# Side-chain replacements in a nanobody directed at a BLUF domain

## The site and the starting design

A protein surface that mixes nonpolar side chains with charged groups poses a double problem: a binder must cover the greasy parts closely without leaving the polar ones buried and unpaired. Such a site was the subject here, on a BLUF domain-containing protein from Hyphomicrobiales, and the binder was a nanobody (VHH).

Target sequence: MAVRLVYASKLASGVKSSDIDAIAATSADRNARRGITGILALDGDHVCQILEGPDADVSSLFDTIIKDRRHEGVVELHRTPIDRPRFAGWGMARRPMIDVVMMAYAD

Starting nanobody: QVQLQESGGGLVQAGGSLRLSCAASGSIEDAGLNTWYRQAPGKQREWVATMNSPTPVLYASSVEGRFTLSRDNAKNTVYLQMNSLKPEDTAVYYCNLQSKKHQYWGQGTQVTVSS

The two are predicted to dock like this:
Amino acid sequence: MAVRLVYASKLASGVKSSDIDAIAATSADRNARRGITGILALDGDHVCQILEGPDADVSSLFDTIIKDRRHEGVVELHRTPIDRPRFAGWGMARRPMIDVVMMAYAD
Amino acid sequence: QVQLQESGGGLVQAGGSLRLSCAASGSIEDAGLNTWYRQAPGKQREWVATMNSPTPVLYASSVEGRFTLSRDNAKNTVYLQMNSLKPEDTAVYYCNLQSKKHQYWGQGTQVTVSS
């Protein structure tokens, strides 16, 4: 049972975009083992991310993301069941914000 | 099937204001994301603002504080109020609606800001 979850948040004071890139790199192997893929974008201090994968694993990761103090104001924009992950083979890729917004509902 | 029609573009001096409208016609089964994009000549298309009621509206950092996205549900119309316009805001502005199964685009409306 695969889902797509899209959320937005705002970087906490003092957090740089390079910090987010480092987190993505260190998380990539764990996400791949759980079948979690997607895309992440930054525009200024605004974060938007698409997470795709098994419902239980995506939900568990999102709970961790909500508690992460490197950002705040986490808002779920979209959650939907999907037949197949769109970003399989990509891992968690850093993309421009336009890609994340345009792909939020894409199936 | 949904059709989107933009209006309200034009020529304006720097510091001025315009309000863009995006009227949706046809049957909307699942409301989704309403987004404005823009594209200047010779540049890549960029994201401007997105709303998904009841979530807060998200704005690109380049327009935050100057642009306001709103919706009139009775008219099935989305508005982009653009204040304190700069020459850098010159572009074709496109309205977009993403529903569960479909993505819809308007034709675009030209905004030109003279210095």

Residues are numbered sequentially along each chain, not by an antibody convention. All structures were computed, and every change in binding described here is a prediction rather than a measurement.

The site combined a helical stretch of the target, including Met97, Ile98, Val101 and Met102, with the strand residues Ala8, Asp43, His46, Val75 and Leu77 and the loop residue Tyr105. In the starting model, the nanobody's framework lay against the helix, CDR2 covered the nonpolar strand residues, and CDR1 and CDR3 met at the target's Tyr105. Each step was compared with the template, meaning the best design up to that point.

## Step 1: G32S

The replacement G32S in CDR1 was predicted to impair binding. Gly32 had only grazed the target's Tyr105, and with serine the complex could not be modelled reliably. The position may have needed glycine's small size or backbone freedom.

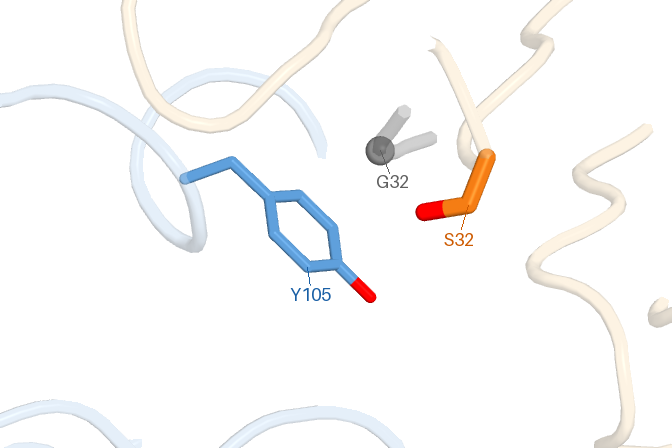
G32S beside the target's Tyr105, with the old side chain in gray, the new one in orange and target residues in blue. These views use one predicted model apiece and draw its polar contacts as dashes; the description keeps to bonds found in a majority of the models.

## Step 2: A31F

Predicted binding was weaker with A31F, also in CDR1. Ala31 had made marginal contact with the target's Tyr105. A phenyl ring can in principle stack against tyrosine, but this variant yielded no dependable pose, and the contacts did not reveal why.

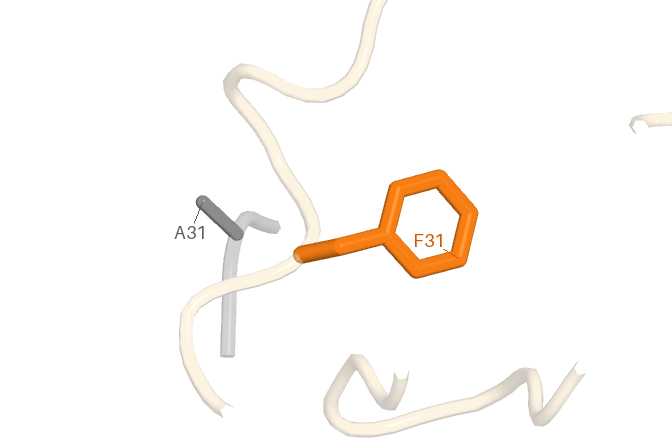
A31F, with no target residue near enough to be drawn.

## Step 3: P56V

P56V, in CDR2, came out ahead in the prediction and became the template. Both proline and valine packed against the target's Val75, so a new partner did not account for the gain. Valine may have fitted this nonpolar strand surface better, or removing the proline ring may have relaxed the loop.

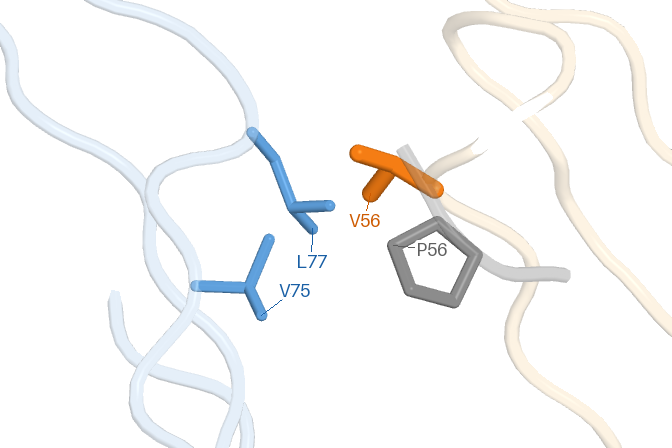
P56V with the target's Val75 and Leu77.

## Step 4: K100R

With K100R in CDR3, predicted affinity was much lower. Lys100 had brushed the target's His78, Thr80 and Tyr105, whereas the arginine variant had no reliable placement on the target. The positive charge was retained, so charge alone was evidently not enough, and the lysine's light contacts did not explain so large a loss.

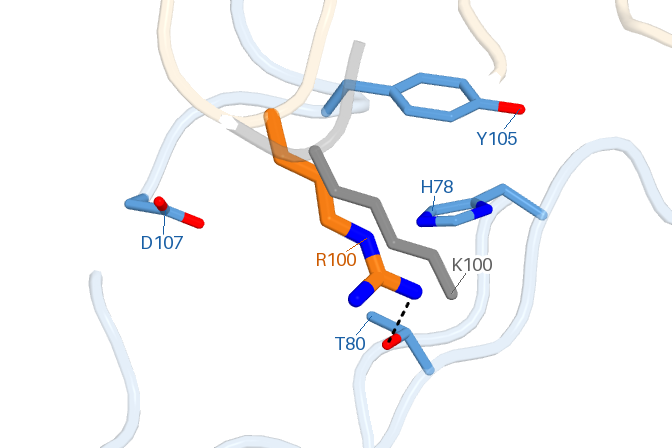
K100R with the target's His78, Thr80, Tyr105 and Asp107.

## Step 5: Q98L

The modelled interface deteriorated sharply with Q98L. Gln98, in CDR3, had formed hydrogen bonds to the target backbone at Val101 and Tyr105 while packing against Met102 and Tyr105. Leucine is similar in size but lacks the amide, and no convincing complex emerged. The polar tip of glutamine probably helped to anchor the loop.

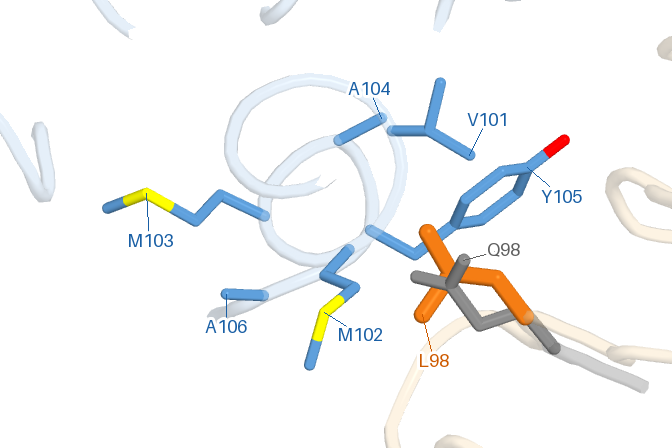
Q98L with the target's residues from Val101 to Ala106.

## Step 6: Q98L and K100G

Combining Q98L with K100G also left the design far behind in the prediction. The pair removed both the amide that bonded to the target backbone and the lysine near the target's His78, Thr80 and Tyr105, and the pose was uncertain. Since Q98L alone had caused a large loss, little could be inferred about the glycine, except that it offered no rescue.

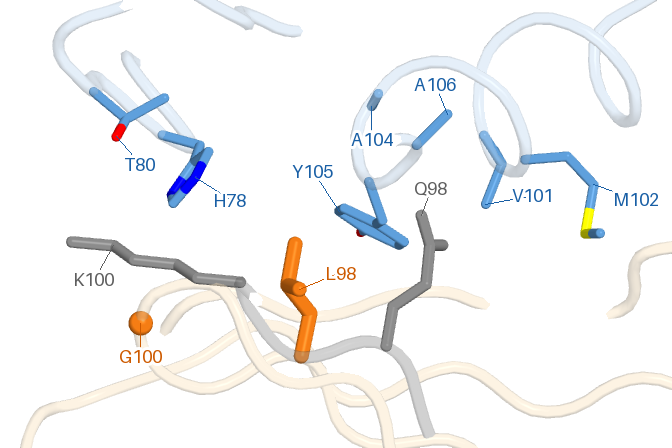
Q98L and K100G with nearby target residues, including His78, Val101, Met102 and Tyr105.

## Step 7: S99D and K100L

Together, S99D and K100L were predicted to impair binding severely. Both original CDR3 residues had lain lightly against the target's Tyr105, and the variant could not be positioned with confidence. Adding a carboxylate while removing an amine made the loop more negative, but the effect could not be assigned to charge or to either replacement.

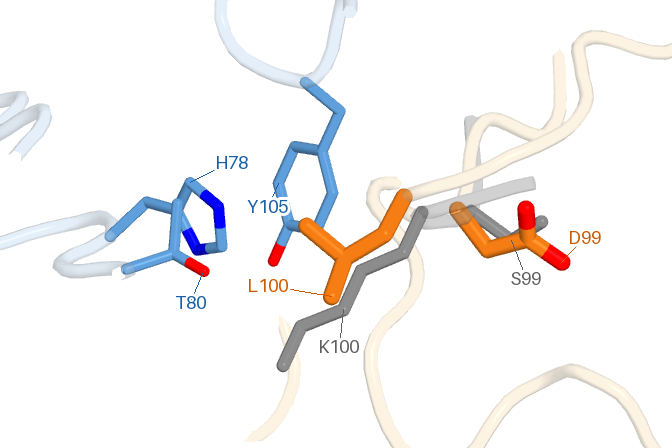
S99D and K100L, laid onto the template's pose, with the target's His78, Thr80 and Tyr105.

## Step 8: N52G

N52G made predicted binding much weaker. Asn52, in CDR2, had packed against the target's Leu77 and formed a hydrogen bond to its backbone. Glycine could supply neither interaction through a side chain, and no trustworthy pose was obtained. Lost contact and a looser loop were both plausible causes.

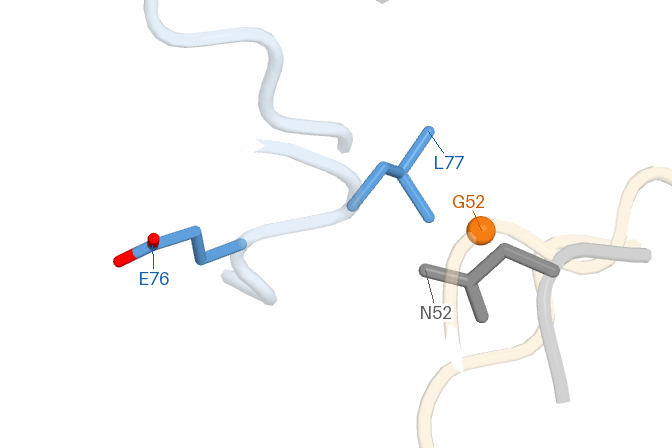
N52G with the target's Glu76 and Leu77.

## Step 9: G32Y

G32Y fell far behind the template in the prediction. It placed a large aromatic ring where the CDR1 glycine had just reached the target's Tyr105, and the binding mode became uncertain. As with serine, crowding or an unsuitable backbone conformation may have been responsible.

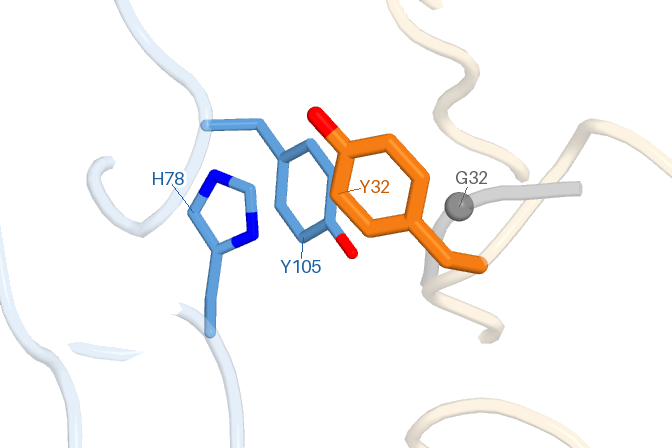
G32Y, laid onto the template's pose, with the target's His78 and Tyr105.

## Step 10: V56E and Q103N

Predicted affinity was far lower with V56E and Q103N. Val56 had rested on the target's Val75, while Gln103 in CDR3 had scarcely reached the target's Met102. The variant gave no reliable complex. A carboxylate is a poor match for a nonpolar strand surface, which made the glutamate a likely cause, although neither replacement was tested alone.

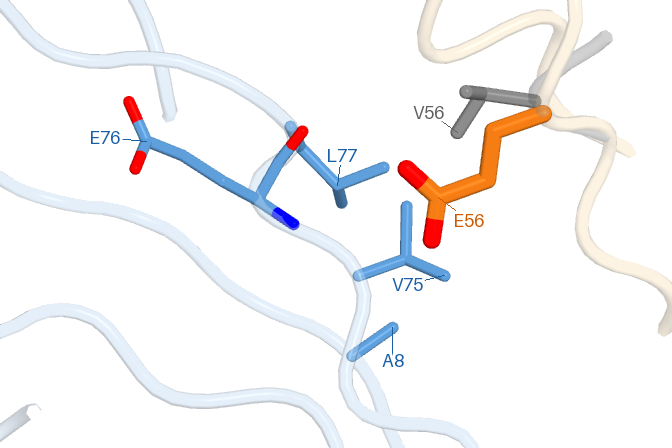
V56E, laid onto the template's pose, with the target's Ala8, Val75, Glu76 and Leu77.

## Step 11: G32M

For G32M, the modelled interface deteriorated greatly. The glycine's faint contact with the target's Tyr105 again gave way to an uncertain pose. Small polar, aromatic and flexible nonpolar side chains had now all fallen behind here, suggesting that the loop had little tolerance for a side chain at this position.

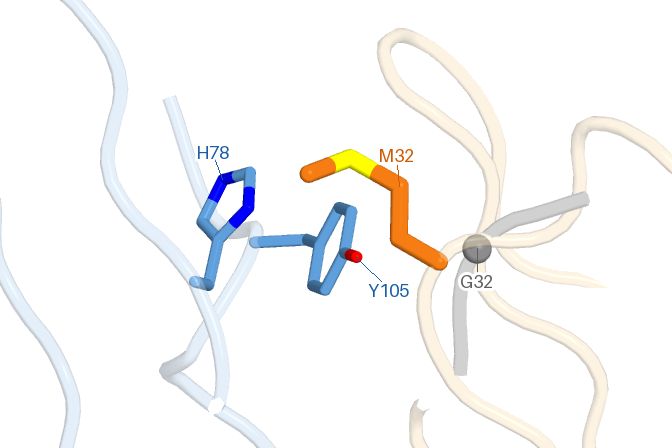
G32M, laid onto the template's pose, with the target's His78 and Tyr105.

## Step 12: T50L

The CDR2 replacement T50L was predicted to weaken binding. Thr50 had packed against the target's Val101, but leucine, although more hydrophobic, kept no consistent contact with the target. The hydrogen bond from the binder's Gln98 to the Val101 backbone also disappeared, suggesting that the larger side chain disturbed how the nanobody sat on the helix.

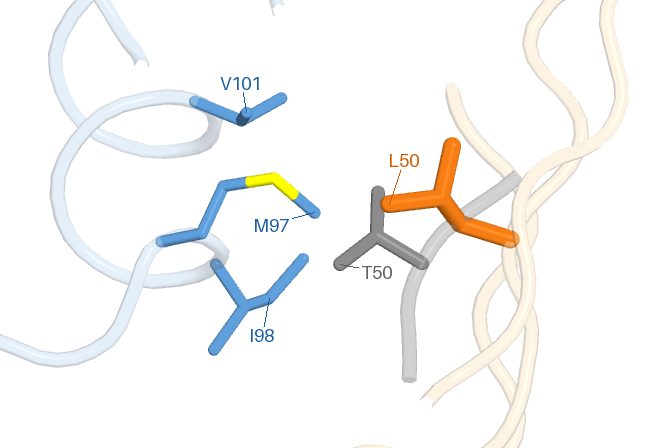
T50L with the target's Met97, Ile98 and Val101.

## Step 13: L58Y

L58Y gave much weaker predicted binding. Leu58, in CDR2, had nestled against the target's Ala8 and Leu77, and with tyrosine no dependable arrangement of the chains was found. A rigid ring bearing a hydroxyl may have been too large or too polar for the space that leucine filled.

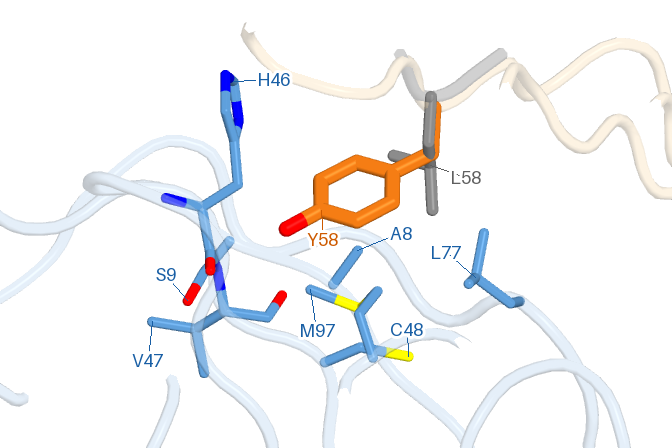
L58Y with nearby target residues, including Ala8, His46, Leu77 and Met97.

## Step 14: Q103M

Q103M was predicted to improve binding and joined P56V in the template. Like the glutamine before it, the new CDR3 methionine made only slight contact with the target's Met102. The differences lay elsewhere: the binder's Arg45 gained a salt bridge to the target's Asp99, and its Asn96 packed against Met102, while its Trp47 lost contact with the target's Val101. The benefit may therefore have come from a small shift along the helix.

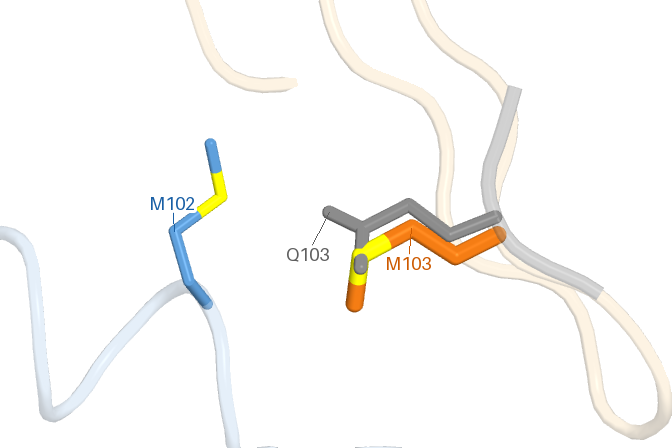
Q103M with the target's Met102.

## Step 15: T50F

With T50F, the design came out far behind in the prediction. In this template Thr50 only skimmed the target's Val101. Phenylalanine packed against both Val101 and Leu77, and the binder's Leu58 reached the target's His46. However, the binder's Arg45 lost its salt bridge to Asp99, and its Gln98 lost the hydrogen bond to the Tyr105 backbone. As with leucine, extra bulk here appeared to disrupt polar contacts elsewhere.

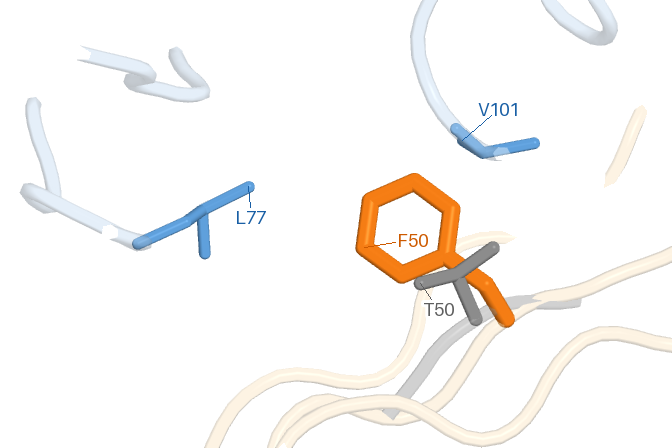
T50F with the target's Leu77 and Val101.

## Step 16: L58V

Predicted affinity was lower with L58V. The shorter side chain still packed against the target's Ala8 but no longer reached Leu77. The binder's Glu64 gained a salt bridge to the target's Lys10, while its Ser61 lost a hydrogen bond to the target's Asp43. Taken with the tyrosine result, this suggested that leucine was close to the size the space required.

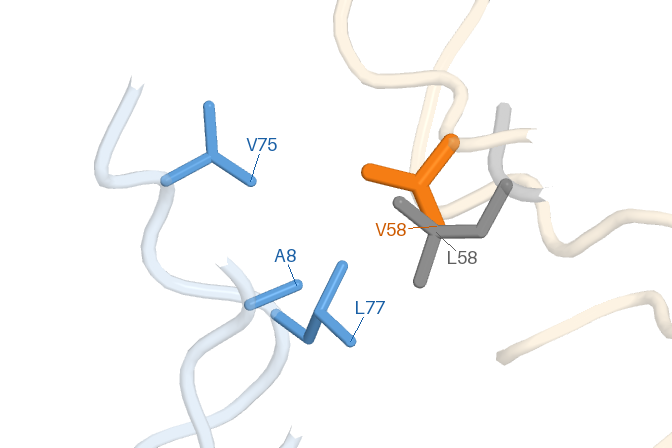
L58V with the target's Ala8, Val75 and Leu77.

## Step 17: Q98W

Q98W was predicted to impair binding greatly. Tryptophan packed against the target's Tyr105 and Ala106, and the binder's Lys101 reached the target's Asp107, but glutamine's hydrogen bonds to the target backbone were gone. So were the salt bridge from the binder's Arg45 and the packing of its Gln98 and Asn96 on the target's Met102. Like leucine, tryptophan seemed unable to substitute for the amide.

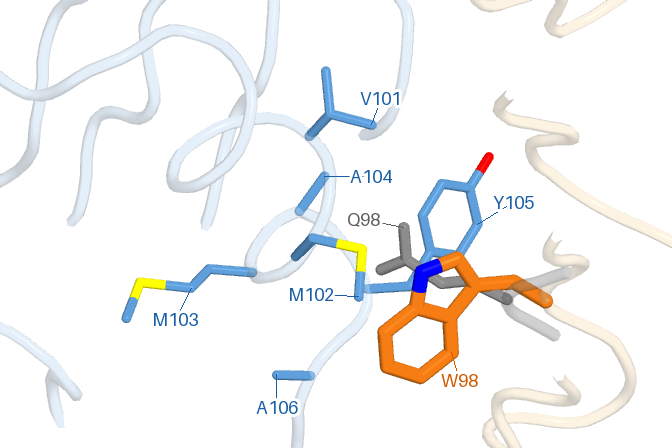
Q98W with the target's residues from Val101 to Ala106.

## Step 18: V56Y and N96I

The modelled interface improved with V56Y and N96I, and both were retained. Where Val56 had packed only against the target's Val75, tyrosine also covered Ala8 and Leu77. In CDR3, Ile96 kept the asparagine's contact with the target's Met102 but offered it a nonpolar partner. The binder's Gln98 lost its hydrogen bond to the Tyr105 backbone, keeping that to Val101. Both replacements suited their surroundings chemically, but their contributions could not be separated.

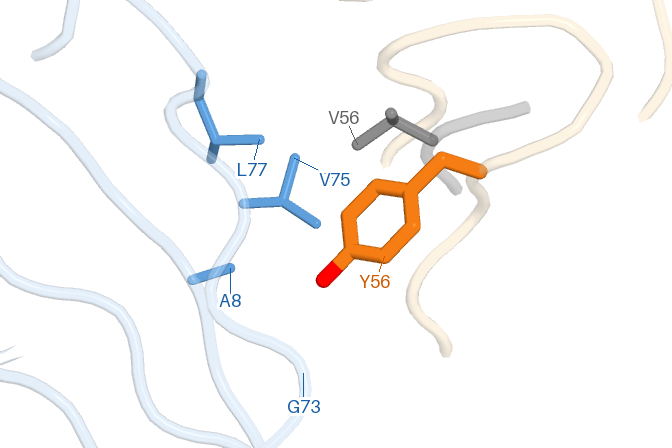
V56Y with the target's Ala8, Gly73, Val75 and Leu77.

## The resulting design

The best design overall carried P56Y (reached through valine), N96I and Q103M. Its predicted binding was much stronger than that of the starting nanobody, and its interface was modelled with confidence.

Final nanobody: QVQLQESGGGLVQAGGSLRLSCAASGSIEDAGLNTWYRQAPGKQREWVATMNSPTYVLYASSVEGRFTLSRDNAKNTVYLQMNSLKPEDTAVYYCILQSKKHMYWGQGTQVTVSS

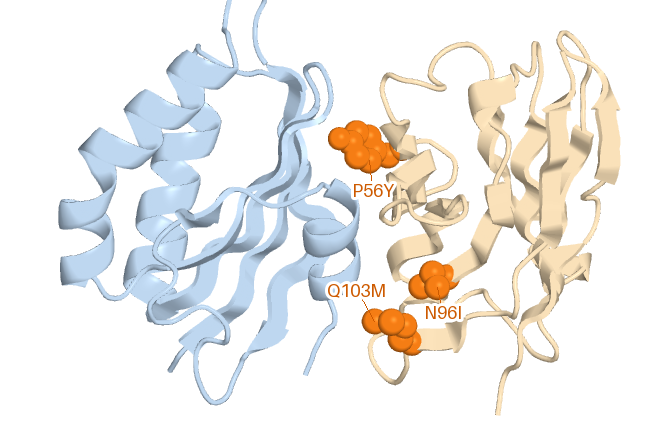
The final complex, with the target in pale blue, the binder in pale orange and the side chains that differ from the start as orange spheres.

## What the target wanted from a binder

The predictions favored nonpolar cover on two target surfaces. The strand patch of Ala8, Val75 and Leu77 suited valine at binder position 56, or tyrosine when accompanied by Ile96, with leucine at 58 and asparagine at 52. On the helix, the target's Met102 was met by the binder's Ile96 and Met103, and its Ile98 by the framework residues Tyr37, Arg45 and Trp47. The binder's Leu33 covered the target's Tyr105.

Among polar contacts, the binder's Gln98 was best supported, its amide bonding to the target backbone at Val101. The binder's Arg45, Ser61 and Glu64 paired with the target's Asp99, Asp43 and His46, respectively, although these framework positions were never varied.

The predictions disfavored replacing the binder's Gly32 or Lys100, enlarging Ala31 or Thr50, removing the amide at 52 or 98, resizing Leu58 and, less certainly, placing a negative charge at 56. Added hydrophobic bulk was not enough in itself: the favored designs matched nonpolar side chains to nonpolar target surface while preserving most of the surrounding polar contacts.